Student: The target is a PD-(D/E)XK nuclease family transposase from Parabacteroides: MPFFDKKEEECETGLDYWLYTLKYMEQLKTIPFKGQKALFERLEKLAKIVNLNKKERMEYEECLKVYRDNQNTWDYAIEKGYQEGVEKGLEDGLKKGMEQGLEQGLEQGLERGLEQGLFQGVRQVALNMKRKGMEVSAIMECTGLDAGTIAEL

The starting minibinder is: SPEERRRKREILRRARELSRRFAEEAARNPGSPEIRLQLSIVQFFYQLARFQFRPDLPELEAEIAAE

Folding the sequences together gives this model.
């Protein structure tokens, strides 16, 4: 475990702040998606204290563009996986609910099938995210499922 | 100061290693938007550190490369 354990408000020097940020970079795999956004905000704060010349400013802006493009790609992948999971879950739940509804009553079967489909859709979103190599913490944040449930998929 | 220079070297060394590790992971997982995002975050930090430490940068990078 790293020995640098100061909180942000406890940082006394500019290098303390850089070491603080580095500590979270080294833990990036364990940080939830909200924490990754906060970490980028810290990078923007660091960029404000760096006195960039013209060439360095251009390089900074290219890095920023790359980050934003990757953020947009991530956001799109989450939305797409959510939509696909919802569609499949609704399909599967409606089919099962209609089968049960023919035995027990059409209105109950349709309502239950829609509820089952929404539940299965969330699980399918988590499964799609898992298949795409997304970290468990990101899946938890986006779906609301706990780590144990995600591990069973 | 010698202490300050040592800390700058440590930051650059660890950031470079982190960038290397995430670049390798991204190569193993080219379709992963999460890994790509994580790589861009660590590379951005590394570049900012290089900009910040630039009076000492050539010497610091030579020392790190000699390891």

Tutor: Every structure and outcome here is a computer model's prediction, not a laboratory measurement.

Student: The first mutant swaps L to Y at position 48 and F to Y at 53, in binder helix 2. L48 sits against target W18, L43, A47 and Y60, and F53 against target L15. Is that harmful or helpful?

Tutor: Very harmful to predicted binding, so the starting design remains our reference. The mutant has no reliable placement on the target. Perhaps tyrosine is too large or polar for one of these hydrophobic sites, but neither swap is isolated.

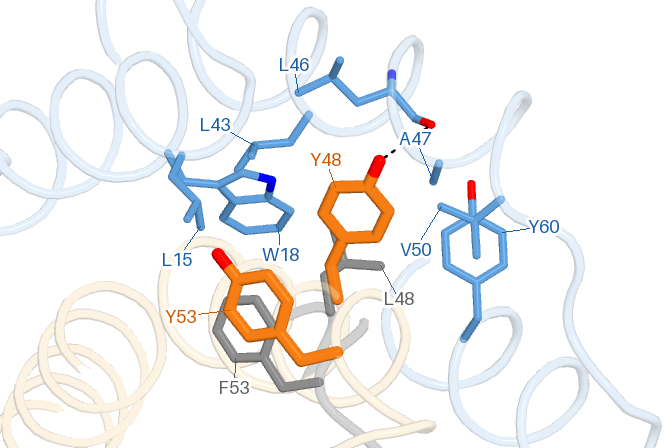
L to Y at 48 and F to Y at 53 near target L15, W18 and Y60, with old side chains gray, new ones orange and target residues blue. These views use one predicted model apiece and draw its polar contacts as dashes; only those that persist from model to model count as bonds in the text.

Student: Is the binder improved by F to H at position 22, V to L at 42 and A to D at 49? F22, in helix 1, meets target L28 and K29. In helix 2, V42 grazes target M25 and L28, and A49 touches target W18.

Tutor: It appears not; predicted binding worsens greatly, with no dependable arrangement of the complex. Placing a charge against target W18 is one plausible cause.

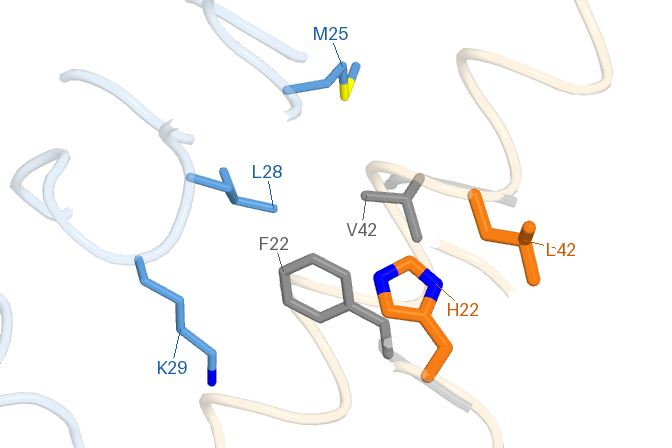
V to L at 42 and F to H at 22, overlaid on the reference pose beside target M25, L28 and K29.

Student: What is the expected outcome of F to L at position 44? This helix 2 ring contacts target F40, L43, Y60 and C63.

Tutor: Probably improved binding, making this the reference. Leucine keeps target F40, Y60 and C63 and trades L43 for L64, while binder R36 gains a backbone hydrogen bond to target N70. A smaller hydrophobic side chain may fit more easily between the target's rings.

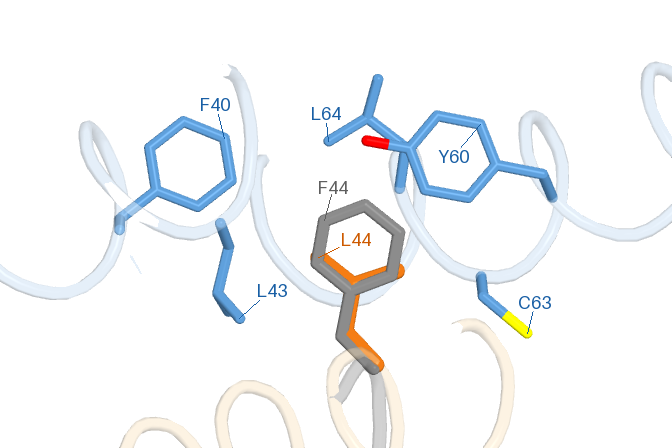
F to L at 44 among target F40, L43, Y60, C63 and L64.

Student: Might E to Y at position 4, I to A at 11 and R to Q at 14 weaken binding? Along helix 1, E4 touches target L15, I11 touches target W18 and L19, and R14 meets target L22 and forms a salt bridge with E26.

Tutor: Yes, poorer binding is expected, and the reference stands. Y4 still touches target L15, but A11 only brushes the surface and Q14 loses the salt bridge. Both losses could loosen helix 1.

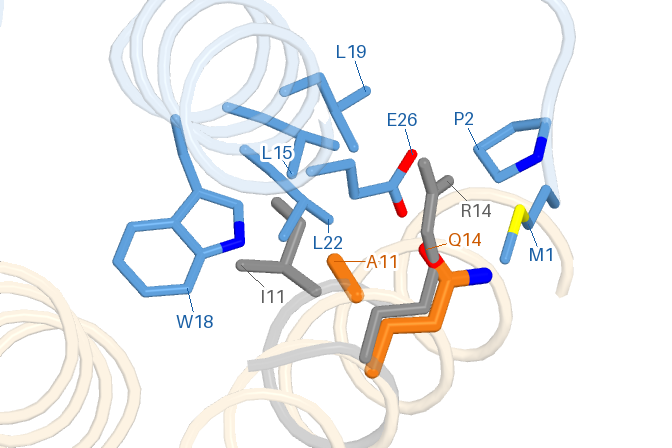
R to Q at 14 and I to A at 11 near target W18, L19, L22 and E26.

Student: If the reference acquires F to W at position 45 and F to N at 51, which way would binding move? In helix 2, F45 nestles among target W18, T21, L22, M25, L43 and L46, while F51 lies on target L52, E56, E59 and Y60.

Tutor: Sharply downward, the prediction says, so neither is kept. W45 retains most of its neighbors, and N51 hydrogen bonds to the target backbone, but binder E25 loses its salt bridge to target K29. The larger ring may push the helices out of position.

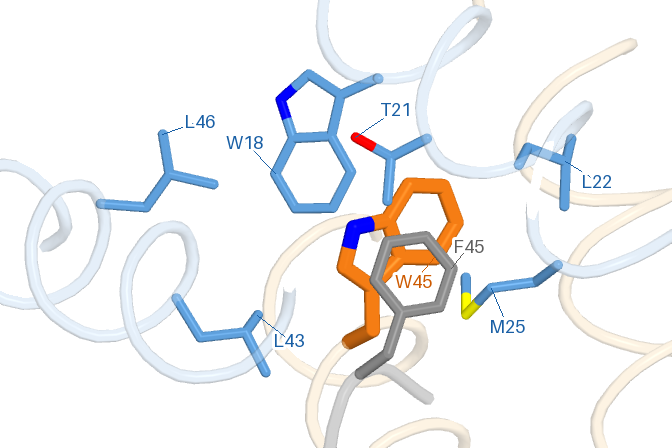
F to W at 45 among target W18, T21, L22, M25, L43 and L46.

Student: Is it harmful or helpful to swap R to F at position 7, F to E at 45 and F to W at 51? R7, in helix 1, pairs with target D16 and touches L19; both phenylalanines sit as before.

Tutor: Very harmful in the model, and the reference stays. The binder shifts, with F7 on target M1, W51 on target V50 and E45 paired with target R42. That salt bridge probably cannot repay the loss of a ring from a hydrophobic pocket.

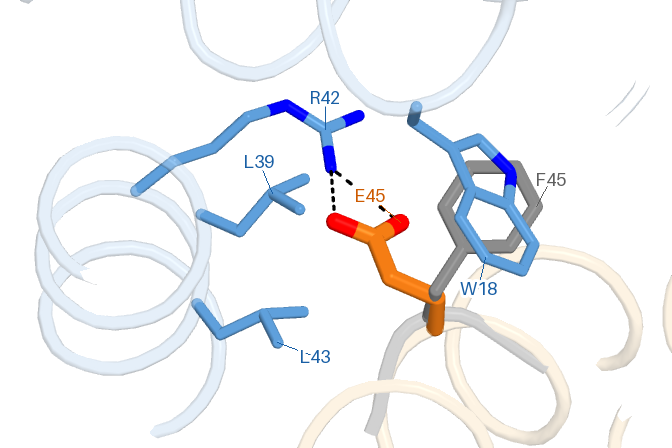
F to E at 45 near target W18, L39, R42 and L43, with the old binder overlaid on the new pose.

Student: Is the binder improved by I to L at position 41 and Q to V at 52, both in helix 2? I41 contacts target M25 and Y67, and Q52 contacts target W18 and V50.

Tutor: It appears not; predicted binding hardly changes, so we keep the reference. L41 adds target L28 and F40, and V52 keeps the same partners. Both seem to be adequate substitutes.

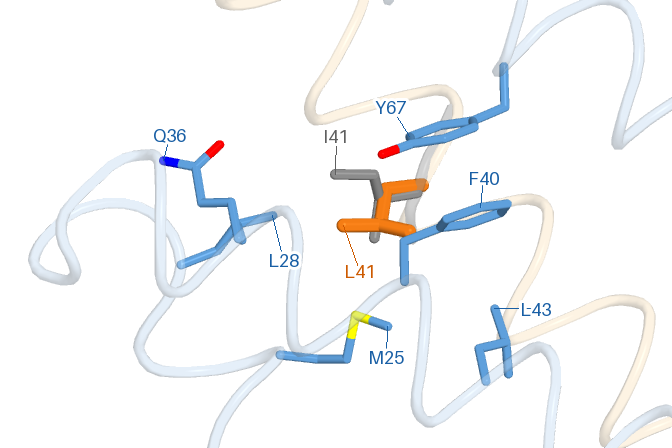
I to L at 41 beside target M25, L28, F40 and Y67.

Student: What should we expect from E to R at position 34 and F to Y at 51? E34, early in helix 2, rests on target W74, and F51 on the patch around target E56.

Tutor: Probably unchanged binding in the model, so neither carries forward. R34 still rests on target W74, suggesting that charge matters little there. Y51 hydrogen bonds to target E59 and the backbone of E56, perhaps merely replacing bonds to water.

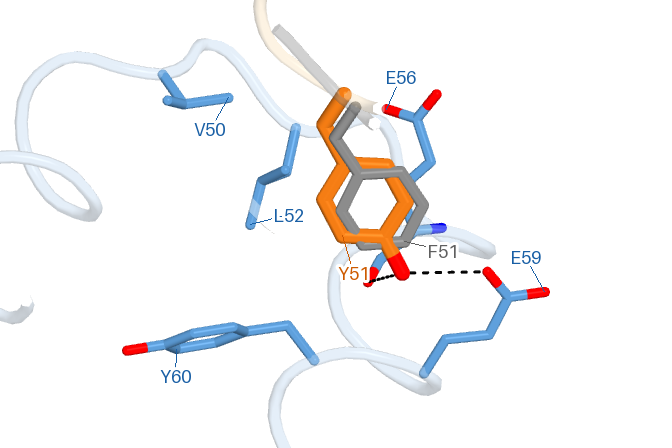
F to Y at 51 beside target L52, E56, E59 and Y60.

Student: Might R to L at position 7, L to F at 44 and L to D at 48 give poorer binding? R7 pairs with target D16, L44 lies by target F40 and Y60, and L48 touches target W18, A47 and Y60.

Tutor: Yes, far poorer binding is expected, and the reference holds. L7 meets target L15 and L19, and F44 restores the less favored ring. D48 hydrogen bonds to target Y60, but burying its charge beside W18 is probably costly.

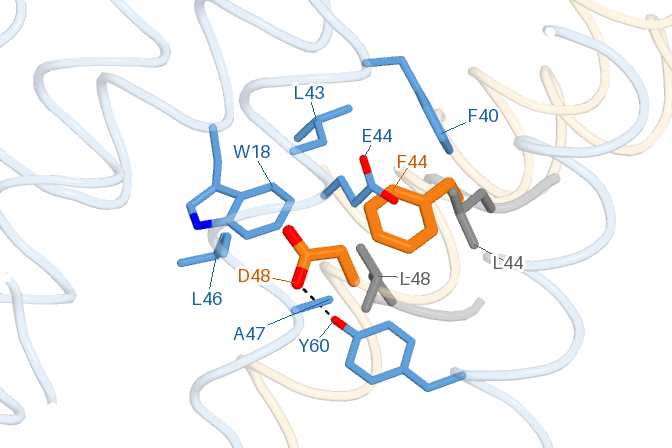
L to F at 44 and L to D at 48 among target W18, F40, L43 and Y60.

Student: Suppose the reference takes E to R at position 17, R to Q at 36 and S to A at 40. E17 has no lasting target contact, R36 bonds through its backbone to target N70, and S40 touches target Y67. Where would binding go?

Tutor: Far downward, by prediction, so all three are dropped. The model cannot place this mutant with certainty, and the modest original contacts do not explain so large a fall.

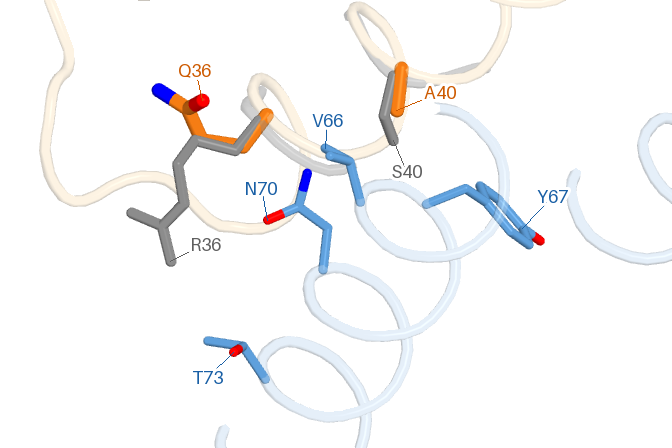
S to A at 40 and R to Q at 36, overlaid on the reference pose near target V66, Y67, N70 and T73.

Student: Is R to L at position 7 with F to A at 51 harmful or helpful? R7 has its salt bridge to target D16, and F51 covers target L52, E56, E59 and Y60.

Tutor: Helpful, according to the prediction, and this becomes the reference. L7 lies against target F3, L15 and L19, while A51 touches only target E56. Hydrophobic packing may outweigh an exposed salt bridge, though either swap could supply the gain.

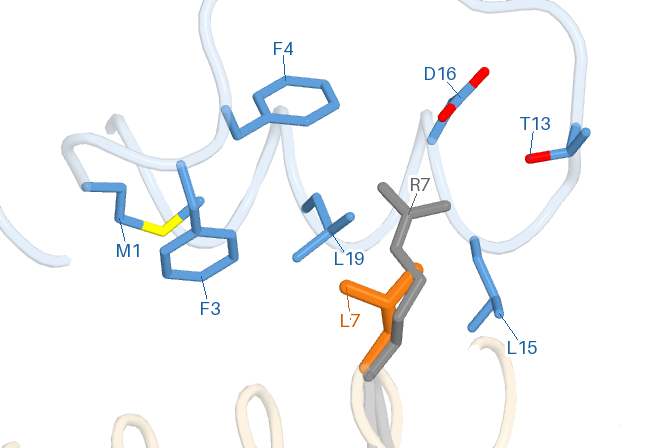
R to L at 7 near target F3, L15, D16 and L19.

Student: Is the binder improved by F to V at position 22, F to M at 53 and R to Y at 54? F22 meets target L28 and K29, F53 meets target L15, and R54 bonds to target E56 and the backbone of N51.

Tutor: It appears not; modelled binding is much worse, leaving the reference unchanged. V22 and M53 make no consistent contact, and Y54 touches target E56 without either polar bond. The binder seems to lose its hold at both ends.

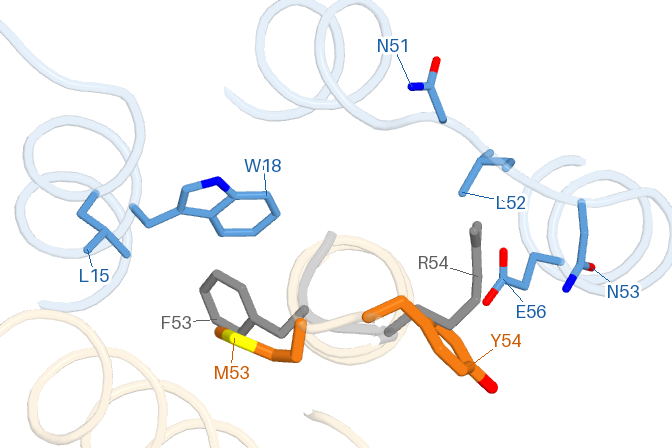
R to Y at 54 and F to M at 53 near target L15, W18, N51 and E56.

Student: What is the expected outcome of E to Y at position 34, L to D at 37 and L to K at 48? E34 touches target W74, L37 spans target Y67, N70, Q71 and W74, and L48 sits by target W18 and L43.

Tutor: Greatly diminished binding is predicted, so none is kept. Y34 bonds to target Q36, D37 nearly loses contact, and K48 bonds to the backbone of target A47. Replacing two well-packed leucines with charges is the likely problem.

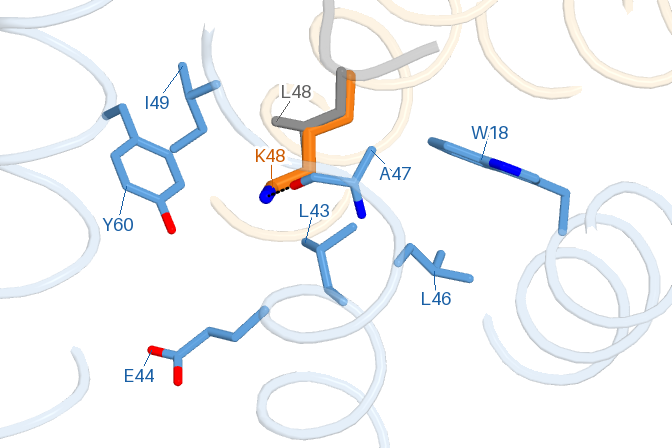
L to K at 48 among target W18, L43, A47, I49 and Y60.

Student: Might E to D at position 4 and R to K at 14 weaken binding? E4 touches target L15, while R14 touches target F3 and L22 and pairs with E26.

Tutor: No; predicted binding is similar, and the reference stays. D4 keeps target L15, and K14 keeps target L22 and the salt bridge. Preserving the charges may be enough.

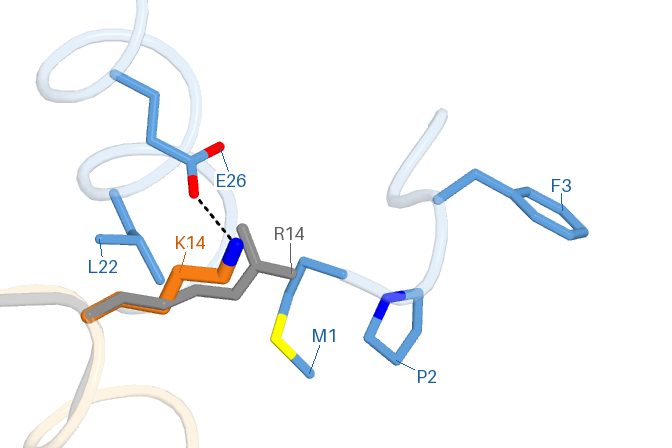
R to K at 14 beside target M1, F3, L22 and E26.

Student: If the reference acquires E to L at position 10, where helix 1 touches target F3, which way would binding move?

Tutor: Probably nowhere; the prediction stays flat, so E10 remains. L10 also touches target F3, but binder L7 loses that contact, so the packing may simply be redistributed.

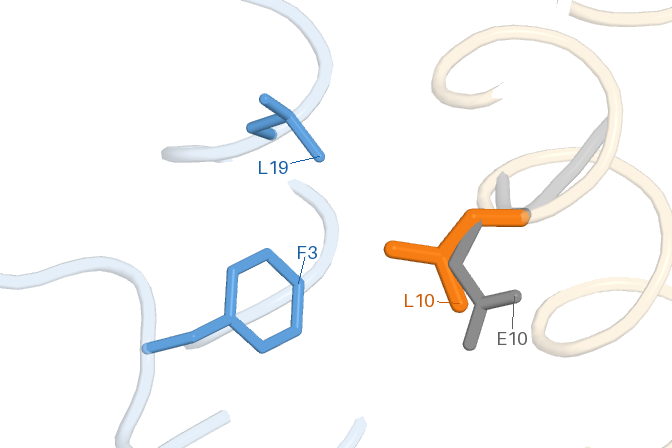
E to L at 10 beside target F3 and L19.

Student: Is F to V at position 45 harmful or helpful? The ring is surrounded by target W18, T21, L22, M25 and L43.

Tutor: Very harmful to computed binding, so F45 stays. Valine reaches only target M25 and L43, and helix 1 loses contacts too. This single swap suggests that being hydrophobic is insufficient: the side chain must also fill the pocket.

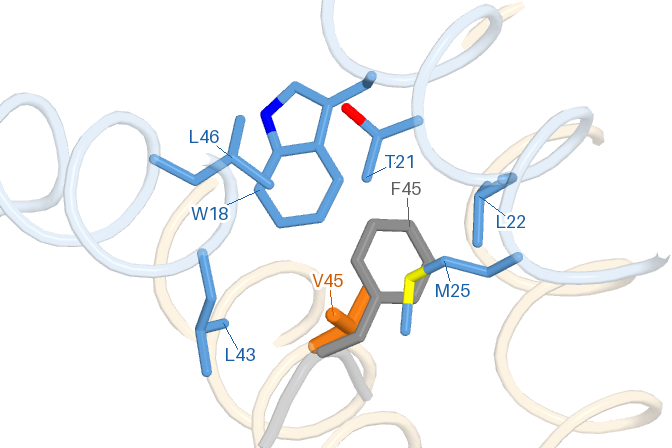
F to V at 45 among target W18, T21, L22, M25 and L43.

Student: Is the binder improved by R to Q at position 36, S to L at 40 and Q to E at 52? R36 hydrogen bonds to target N70, S40 touches target Y67, and Q52 touches target W18 and V50.

Tutor: It appears so in the prediction, and this is the new reference. Q36 gives up those bonds and E52 keeps the same neighbors, while L40 reaches target F40, C63, V66, Y67 and W74. Filling that largely aromatic patch plausibly drives the gain, though no mutant isolates it.

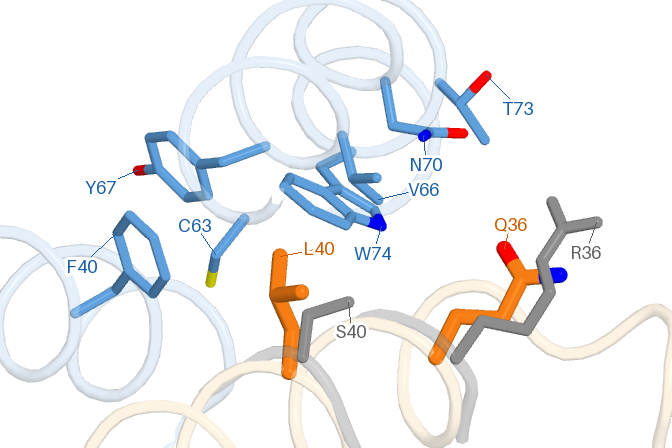
S to L at 40 and R to Q at 36 near target F40, C63, V66, Y67, N70 and W74.

Student: What is the expected outcome of V to A at position 42, which only skims target M25 and L28?

Tutor: Diminished binding is predicted, so V42 stays. A42 grazes only target M25, and binder Q38 loses its hydrogen bonds to target K29 and Q36. Valine may support the interface by holding its neighbors in place.

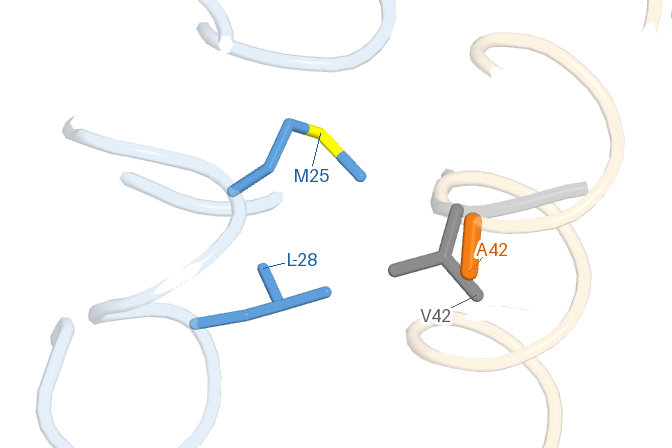
V to A at 42 beside target M25 and L28.

Student: Which design is best overall?

Tutor: The one carrying R to L at 7, R to Q at 36, S to L at 40, F to L at 44, F to A at 51 and Q to E at 52. Its interface is confidently modelled, and it is predicted to bind far better than the start: SPEERRLKREILRRARELSRRFAEEAARNPGSPEIQLQLLIVQLFYQLARAEFRPDLPELEAEIAAE

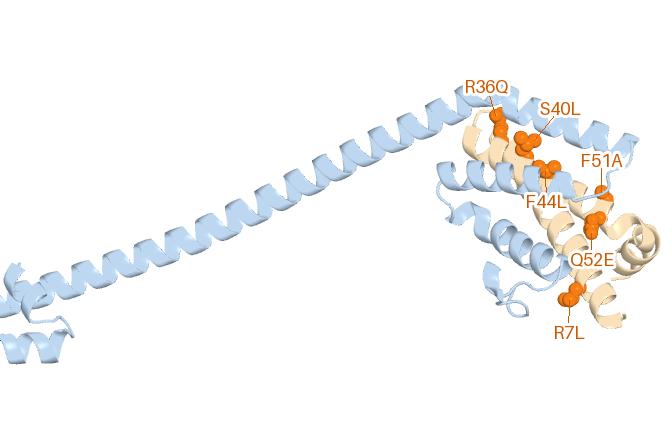
The final complex, with the target pale blue, the binder pale orange and side chains that differ from the start as orange spheres.

Student: What does this target want from a binder?

Tutor: The predictions favor a hydrophobic face on binder helix 2, sized to fit. Single swaps support phenylalanine at 45, leucine at 44 and a supporting valine at 42. Combined swaps point to leucines at 37, 40 and 48, with isoleucine or leucine at 41.

Around that core, they suggest hydrophobic side chains at binder positions 7 and 11, phenylalanines at 22 and 53, a positive charge at 14 for target E26, and arginine at 54 for target E56. Binder positions 10, 34 and 52 appear tolerant, and 51 needs no ring. The predictions argue against charges at 37, 45, 48 and 49, and against shrinking or, less certainly, enlarging the ring at 45.